# Redesigning a Nanobody Against a Bacterial NifU-Family Protein

The target is a bacterial protein from the family of nitrogen fixation protein NifU and related proteins.

Target sequence: MIDDLRELYQEVILDHGKNPRNFRHPDDANREAKGENPMCGDRFMVYLTLKDGVVDDVAFQGRGCAISTASASMMTELVHGKTAEEAETLFHAFHELCTQDEPDIPEGVDDETMEKLMVMSGVRQFPVRVKCATLAWHAMNAALHGEATASSDQY

Starting nanobody (VHH) sequence: QVQLVESGGGSVQAGGSLRLSCAASGYNFRDLVMGWFRQAPGKEREGVAALIVLIRRAYYADSVKGRFTVSLDNAKNTVYLQMNSLKPEDTALYYCAAFPIGAGLLPDSGGDLYWGQGTQVTVSA

Both the structures and the outcomes below are computed, the outcomes coming from a model's own rating of each interface, and nothing here has been measured. Residues are numbered sequentially along each chain, not by an antibody scheme.

## I55M, G102E and G110D

The first candidate carries one substitution in CDR2 (I55M) and two in CDR3 (G102E, G110D). Together they are predicted to leave the binder's hold on the target far looser than in the parent sequence, which stays in place.

In the parent, Ile55 packs against the target's Met114 and Met118. Gly102 lightly touches the target's Gly122 and Gln125, and Gly110 does the same with Gln10. With all three changed, the model no longer settles on a reliable placement, so the new contacts can't be read. I55M keeps a hydrophobic side chain, whereas the other two each put a negative charge where there was no side chain at all. That may be part of the trouble, but the candidate can't say which substitution matters.

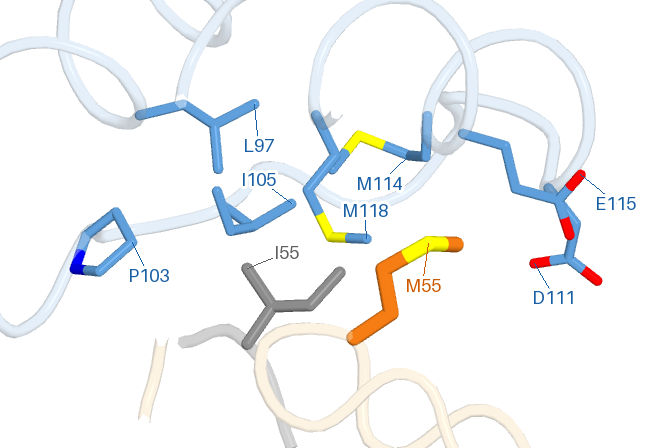
I55M in close-up, with the old side chain in gray, the new one in orange and target residues, including Met114 and Met118, in blue. Dashes in these pictures mark polar contacts in a single prediction; the discussion ignores those that don't recur across predictions.

## I52P and G104A

This candidate pairs I52P in CDR2 with G104A in CDR3. Its predicted affinity for the target is about the same as the parent's, and the parent is kept.

Ile52 packs on the target's Met118, and Pro52 only grazes it. Ala104 does the reverse: where Gly104 made light contact with Tyr9, Gln10 and Ile13, the added methyl group packs on Tyr9 and Gln10. Elsewhere, the Arg57 side chain gains a hydrogen bond to the backbone of the target's Val109. The backbone of Gly102 now bonds to Gln125, and that of Gly110 takes over from Gly111 in bonding to Gln10. A fair inference is that the gains and the weaker contact at position 52 roughly cancel.

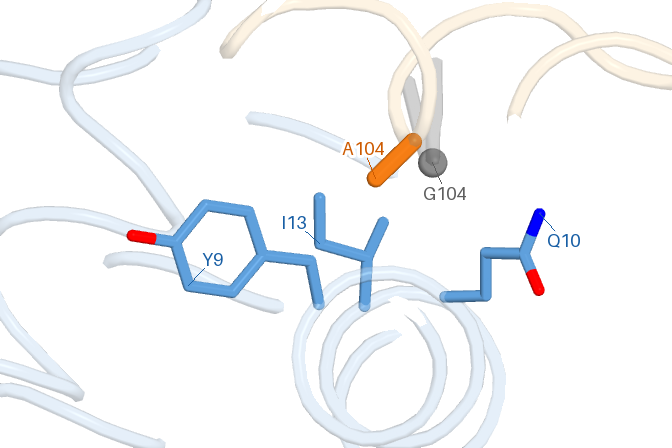
G104A in close-up, beside the target's Tyr9, Gln10 and Ile13.

## G104A, L106F and G110D

All three substitutions here sit in CDR3, and again they are made on the starting design. The combination likely favors complex formation, with a plain predicted improvement, and it becomes the new parent sequence.

Ala104 again packs on the target's Tyr9 and Gln10. Phe106 stays against Phe126, as Leu106 did, and Asp110 touches Gln10 only lightly, much like the glycine before it. The backbone of Gly102 gains a hydrogen bond to Gln125. In exchange, Phe99 stops packing on Tyr9, and the backbone of Gly111 loses its bond to Gln10. One plausible contribution is the pairing of two aromatic rings, Phe106 on the binder and Phe126 on the target. Still, the credit belongs to the set of three.

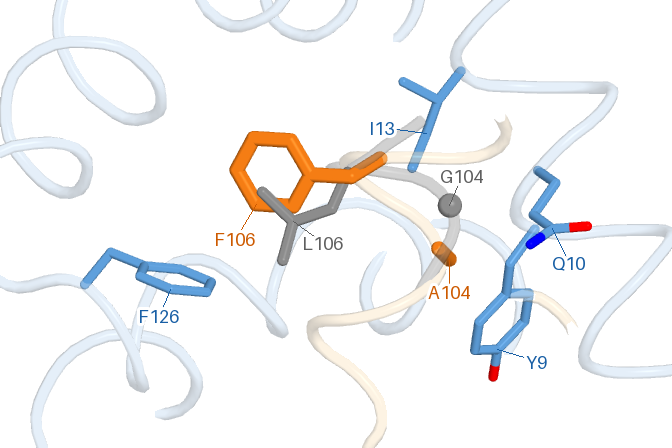
G104A and L106F in close-up, with the target's Tyr9, Gln10, Ile13 and Phe126.

## D31E, Y59L and A104H

Now one substitution falls in each CDR: D31E in CDR1, Y59L in CDR2 and A104H in CDR3. Against the parent sequence, this candidate likely loses on binding, and it is set aside.

Individually, the new side chains look respectable. Glu31 keeps the salt bridge to the target's Arg124, though it no longer packs on Gln125. Leu59 packs on Leu5, where Tyr59 only skimmed Met1 and Glu115. His104 still packs on Tyr9 and Gln10, and its side chain adds a hydrogen bond to the backbone of Val119. The losses lie around them: Tyr27 leaves Gln125, and both Arg30 and Leu54 stop packing on Asp101. Perhaps the added polar contact doesn't repay that lost packing.

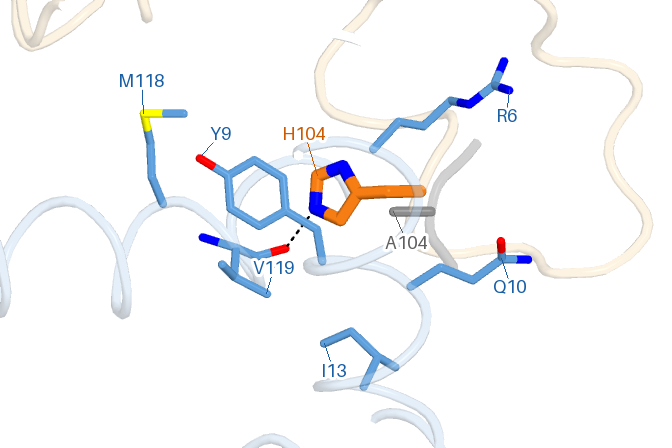
A104H in close-up, near the target's Tyr9, Gln10 and Val119.

## M34L and L113Q

M34L lies in CDR1 and L113Q near the end of CDR3. The pair is predicted to hold the target more loosely than the parent sequence does, so the parent stands.

Position 34 hardly changes: methionine and leucine both make only slight contact with the target's Ile2. Position 113 changes more. Leu113 packs on Ile2 and Arg6, while Gln113 has just glancing contact with Ile2, Asp3 and Arg6. The nearby backbone hydrogen bond from Gly111 to Arg6 disappears too. The likely reason is polarity, since glutamine's amide is a poorer partner than leucine for a greasy residue such as Ile2.

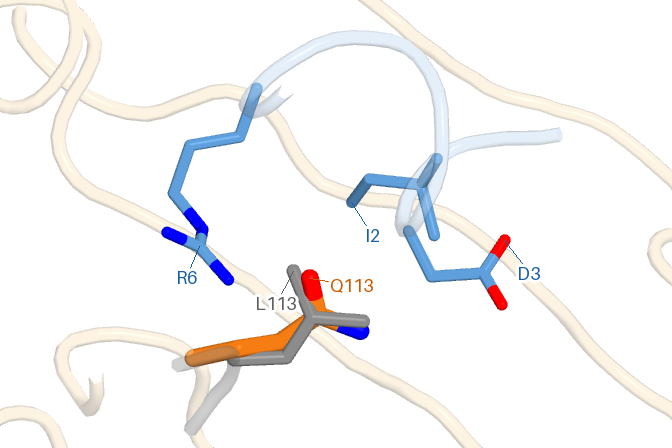
L113Q in close-up, against the target's Ile2, Asp3 and Arg6.

## Y27R, R30K and A103P

Two substitutions fall in CDR1 (Y27R, R30K) and one in CDR3 (A103P). The variant's predicted affinity for the target is lower than the parent's, and it isn't carried forward.

Arg27 keeps the hydrogen bond to the target's Gln125 but not the packing that Tyr27 provided. Lys30 likewise keeps its salt bridge with Glu102 and its hydrogen bond to the backbone of Asp101, yet no longer packs on Asp101. Pro103 loses the faint contact Ala103 had with Gln10. Phe99 regains Tyr9, but Leu54 leaves Asp101, Ala104 leaves Tyr9, and the backbone bond from Gly102 to Gln125 is gone. Because the polar contacts of CDR1 survive, lost packing is the likelier explanation.

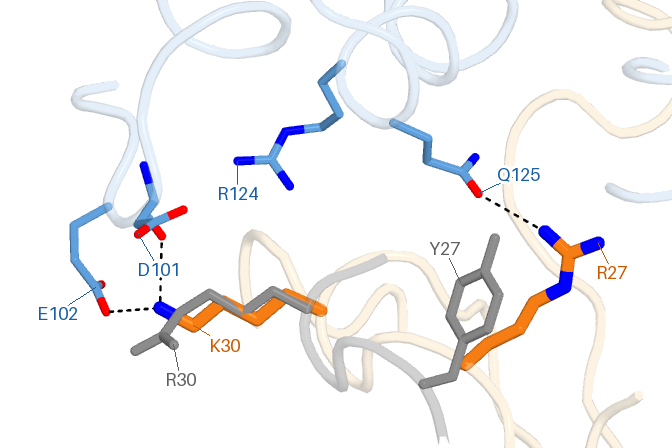
Y27R and R30K in close-up, facing the target's Asp101, Glu102 and Gln125.

## Y27N, R30K and F99D

R30K returns, this time with Y27N in CDR1 and F99D in CDR3. The combination likely disfavors complex formation, and by a large margin, so the parent sequence remains.

In the parent, Tyr27 both packs on and hydrogen-bonds to the target's Gln125, Arg30 engages Asp101 and Glu102, and Phe99 packs on Ile2, Leu5 and Arg6. The model gives no trustworthy placement for the new version, so what replaces these contacts is unknown. F99D is a natural suspect, because a charged aspartate is a poor match for Ile2 and Leu5, even with Arg6 nearby. That remains an inference, as three residues changed together.

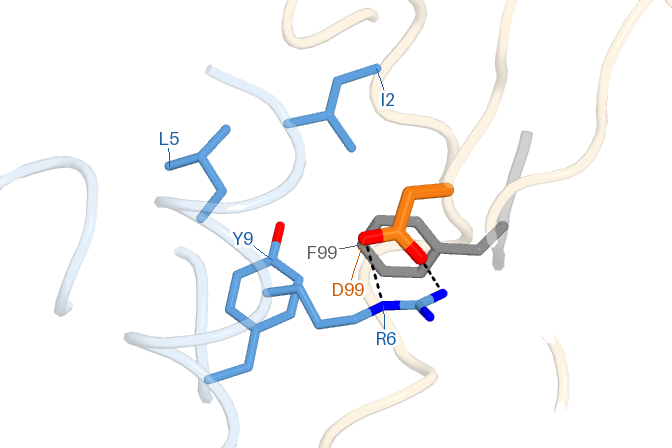
F99D in close-up, by the target's Ile2, Leu5, Arg6 and Tyr9.

## A50V and G111W

This candidate enlarges two small residues, with A50V in CDR2 and G111W in CDR3. It likely loses on binding against the parent sequence, which is retained.

Val50 packs on the target's Met1 and Ile2 just as Ala50 did. Trp111 packs on Arg6 and Gln10, but the backbone hydrogen bond that Gly111 made to Arg6 is lost. Asp112 picks up a salt bridge with Arg6. Farther off, Phe37 stops packing on Asp3, Leu54 on Asp101, and Gly102 gives up its backbone bond to Gln125. Possibly the bulk of tryptophan costs more in displaced neighbors than its own packing returns.

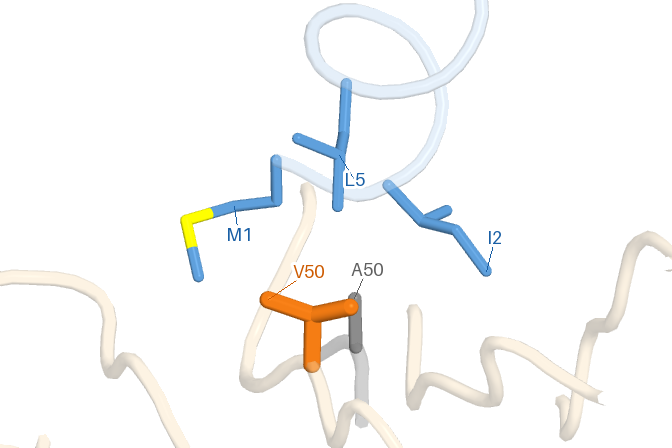
A50V in close-up, next to the target's Met1, Ile2 and Leu5.

## M34I and I101P

M34I is in CDR1 and I101P in CDR3. The predicted hold on the target is much looser than the parent's, and the parent carries on.

The direct contacts give little warning. Ile34 touches the target's Ile2 as lightly as Met34 did, and Pro101 packs on Tyr9 just like Ile101. Tyr59 even gains packing on Met1, and Phe99 on Tyr9. Against that, Arg30 and Leu54 both stop packing on Asp101, and Leu54 also leaves Arg124. These losses are modest, and the contacts don't really explain so large a drop.

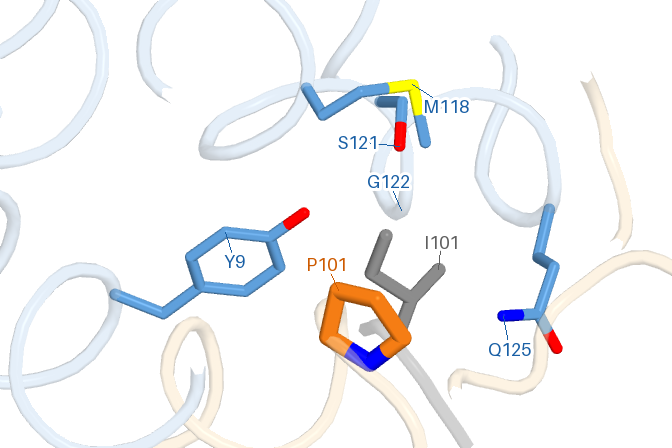
I101P in close-up, with the target's Tyr9, Met118 and Gly122 among the residues shown.

## G35F and Y59S

G35F puts a large ring at the end of CDR1, while Y59S trims a side chain in CDR2. The variant's affinity for the target is predicted to fall sharply, so it is dropped.

Phe35 packs on the target's Ile2, which Gly35 barely reached. Ser59 has a slight contact with Ile2 in place of Tyr59's slight contacts with Met1 and Glu115. Meanwhile the backbone bond from Gly102 to Gln125 is lost, as is Ala104's packing on Gln10. A possible reading is that a bulky ring in place of glycine disturbs its surroundings more than its new contact helps, though the pair can't be separated.

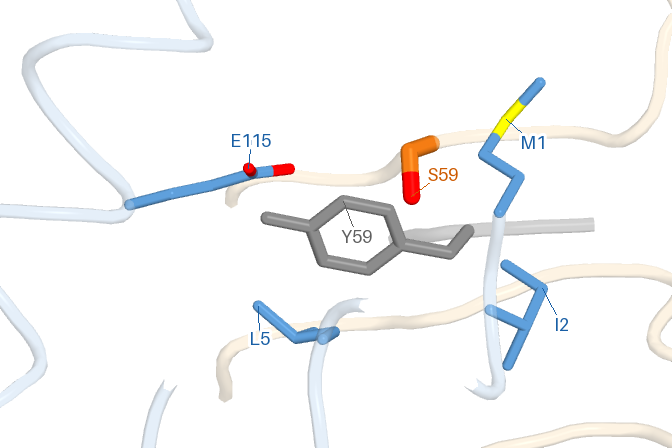
Y59S in close-up, around the target's Met1, Ile2, Leu5 and Glu115.

## A50I, F99Y and I101D

Here A50I in CDR2 joins F99Y and I101D in CDR3. Together they likely disfavor complex formation strongly, and the parent sequence is unchanged.

The parent's three side chains all make hydrophobic contacts: Ala50 with the target's Met1 and Ile2, Phe99 with Ile2, Leu5 and Arg6, and Ile101 with Tyr9. No dependable placement emerges for the replacements. I101D is the most drastic in character, exchanging a greasy side chain for a charged one, and may well weigh heavily. F99Y, which keeps the aromatic ring, can't be judged in this company.

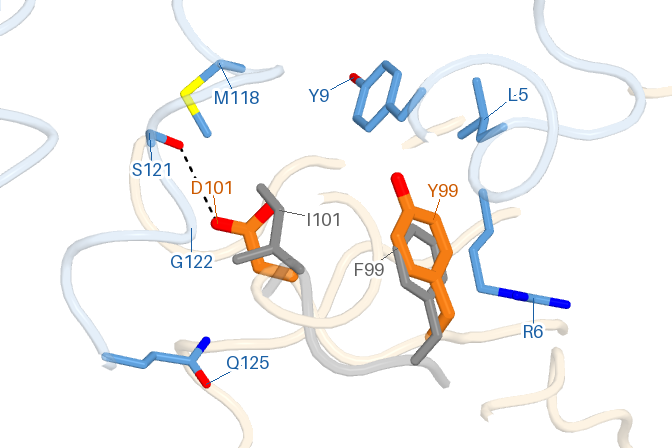
F99Y and I101D in close-up, near the target's Leu5, Arg6, Tyr9 and Met118.

## F99M, G111E and D112F

Three CDR3 positions change at once: F99M, G111E and D112F. Against the parent sequence, the candidate likely loses on binding by a wide margin, and it is discarded.

Before the change, Phe99 packs on the target's Ile2, Leu5 and Arg6, the backbone of Gly111 bonds to Arg6, and Asp112 lightly touches that same arginine. Afterwards the modelled pose is too uncertain to interpret. Met99 is still hydrophobic but has no aromatic ring, which may matter at this position. The other two substitutions could be just as responsible.

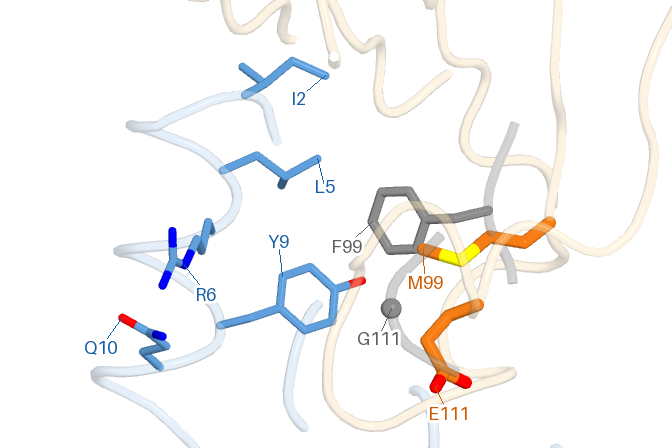
F99M and G111E in close-up, beside the target's Ile2, Leu5, Arg6 and Gln10.

## D31L and F99W

D31L in CDR1 removes a charge, and F99W in CDR3 exchanges one aromatic residue for a larger one. The pair is predicted to hold the target more tightly than the parent sequence, a plain improvement, and becomes the new parent.

Leu31 gives up the salt bridge with the target's Arg124 but packs on that residue instead. Trp99 packs on Ile2, Arg6 and Tyr9, losing Leu5. Around them, the Asn28 side chain gains a hydrogen bond to the backbone of Asp101, and Leu54 now packs on Met114 and Met118. Tyr27 loses its contacts with Gln125, and Arg30 its bond to the backbone of Asp101. The broader hydrophobic packing plausibly outweighs the lost polar contacts.

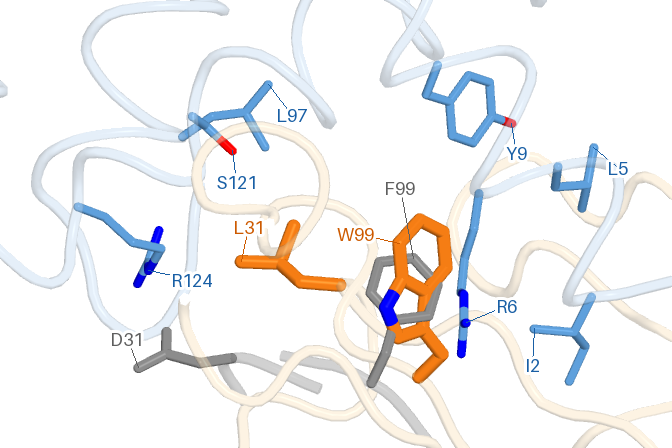
D31L and F99W in close-up, with the target's Arg124, Ile2, Arg6 and Tyr9.

## Y59F and I101L

Both substitutions are conservative: Y59F in CDR2 and I101L in CDR3. Even so, the variant's affinity for the target is predicted to drop sharply, and the parent is kept.

Phe59 does well locally, packing on the target's Met1, Leu5 and also Ile2. Leu101 packs only on Met118, whereas Ile101 also reached Tyr9 and Val119. Other packing goes as well: Leu31 on Arg124, Val33 on Ile2 and Ile52 on Leu5. Leucine is as hydrophobic as isoleucine and much the same size, so the different branching of its side chain may be what fits less well.

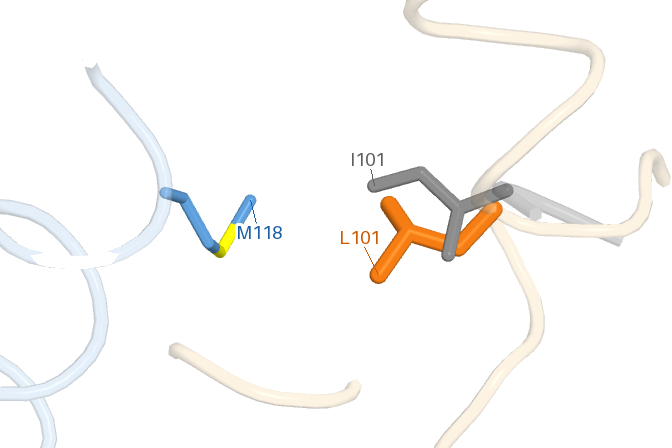
I101L in close-up, with the old binder laid onto the new pose beside the target's Met118.

## W99Y and G111P

Both substitutions are in CDR3. W99Y keeps an aromatic ring, and G111P introduces a proline. The pair likely favors complex formation, again a plain predicted gain, and becomes the parent sequence.

Tyr99 packs on the target's Ile2 and Arg6 but no longer on Tyr9. Pro111 preserves the backbone hydrogen bond to Arg6. The clearer gains are nearby: Arg30 forms a salt bridge with Glu102, Asp110 forms one with Arg6, and Ala104 packs on Gln10 again. Leu54 loses Met114. The two new pairings of opposite charge are a reasonable explanation, though neither involves a substituted residue directly.

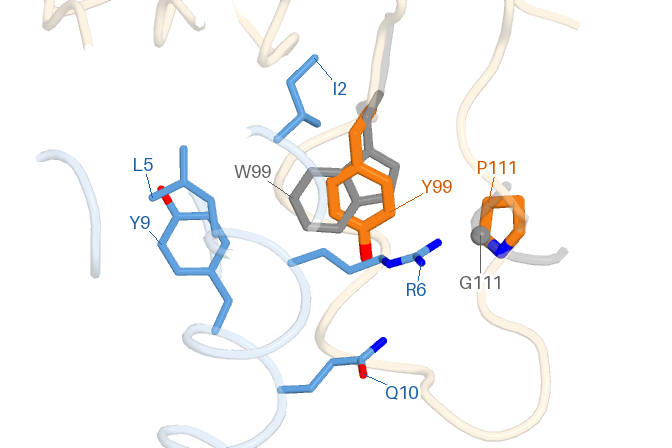
W99Y and G111P in close-up, against the target's Ile2, Arg6, Tyr9 and Gln10.

## R30F and Y99Q

R30F swaps a charged CDR1 side chain for an aromatic one, and Y99Q does away with the ring in CDR3. This candidate likely loses on binding by a large margin, so the parent sequence stands.

Arg30 had a salt bridge with the target's Glu102 and a hydrogen bond to the backbone of Pro103. Phe30 has only a slight contact with Met118. Gln99 merely brushes Ile2 and Arg6, where Tyr99 packed on both. Leu54 regains Met114 but leaves Ile105, Phe37 leaves Ile2, and Ile52 leaves Met118. Phenylalanine has no charge to offer Glu102, which probably contributes.

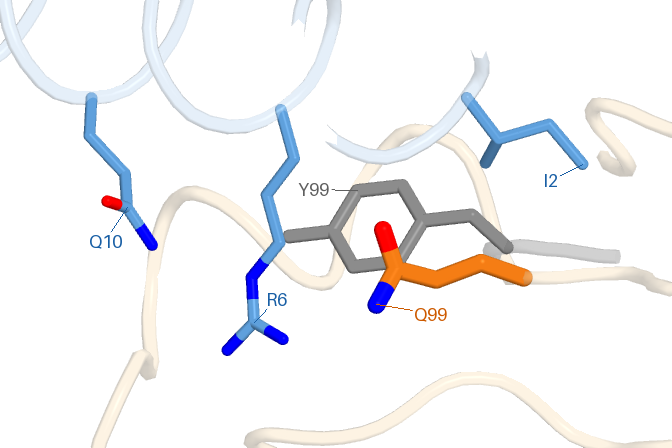
Y99Q in close-up, near the target's Ile2, Arg6 and Gln10.

## The best design

The overall best is the parent sequence that came from W99Y and G111P. Relative to the start it carries D31L, F99Y, G104A, L106F, G110D and G111P, and its predicted binding is far better.

Final sequence: QVQLVESGGGSVQAGGSLRLSCAASGYNFRLLVMGWFRQAPGKEREGVAALIVLIRRAYYADSVKGRFTVSLDNAKNTVYLQMNSLKPEDTALYYCAAYPIGAALFPDSDPDLYWGQGTQVTVSA

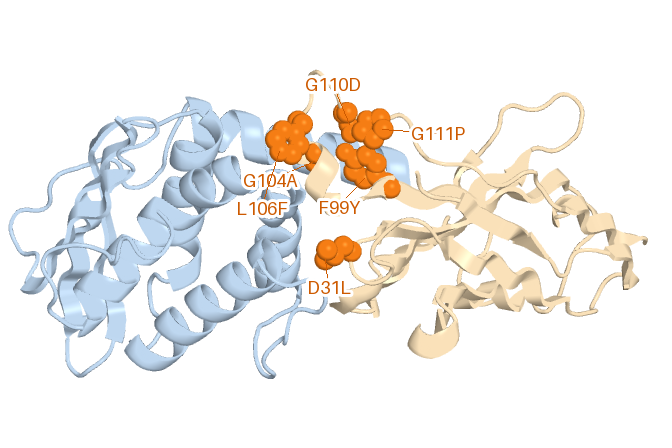
The whole final complex, with the target in pale blue, the binder in pale orange and the side chains that differ from the start as orange spheres.

## What this target wants from a binder

No substitution was tried alone, so these lessons are what the predictions favor, not proven rules.

The core of the interface is hydrophobic. At position 99, against the target's Ile2 and Arg6, the predictions favor an aromatic side chain: Phe, Trp and Tyr all appear in parent sequences, while Asp, Met and Gln appear only in candidates that fell far behind. Position 101 seems to want isoleucine, since Pro, Asp and Leu all came with large losses. Leucine suits position 113, next to Ile2, better than glutamine appears to. Phe106 fits the pocket around Phe126, and Ala104 sits well against Tyr9 and Gln10.

Charge helps where it has a partner. Arg30 faces Glu102, Asp110 faces Arg6, and Arg57, never varied, faces Asp111. Beside Arg124, however, Leu31 belongs to an improved design despite having no charge. At position 111, Gly and Pro both keep the backbone bond to Arg6, while Trp and Glu came with losses.

What to avoid, then, is charge or polarity in the hydrophobic core, and bulk where a small residue already fits, as at positions 35 and 50. Caution is also wise with mild swaps: I55M and I101L both featured in large predicted losses.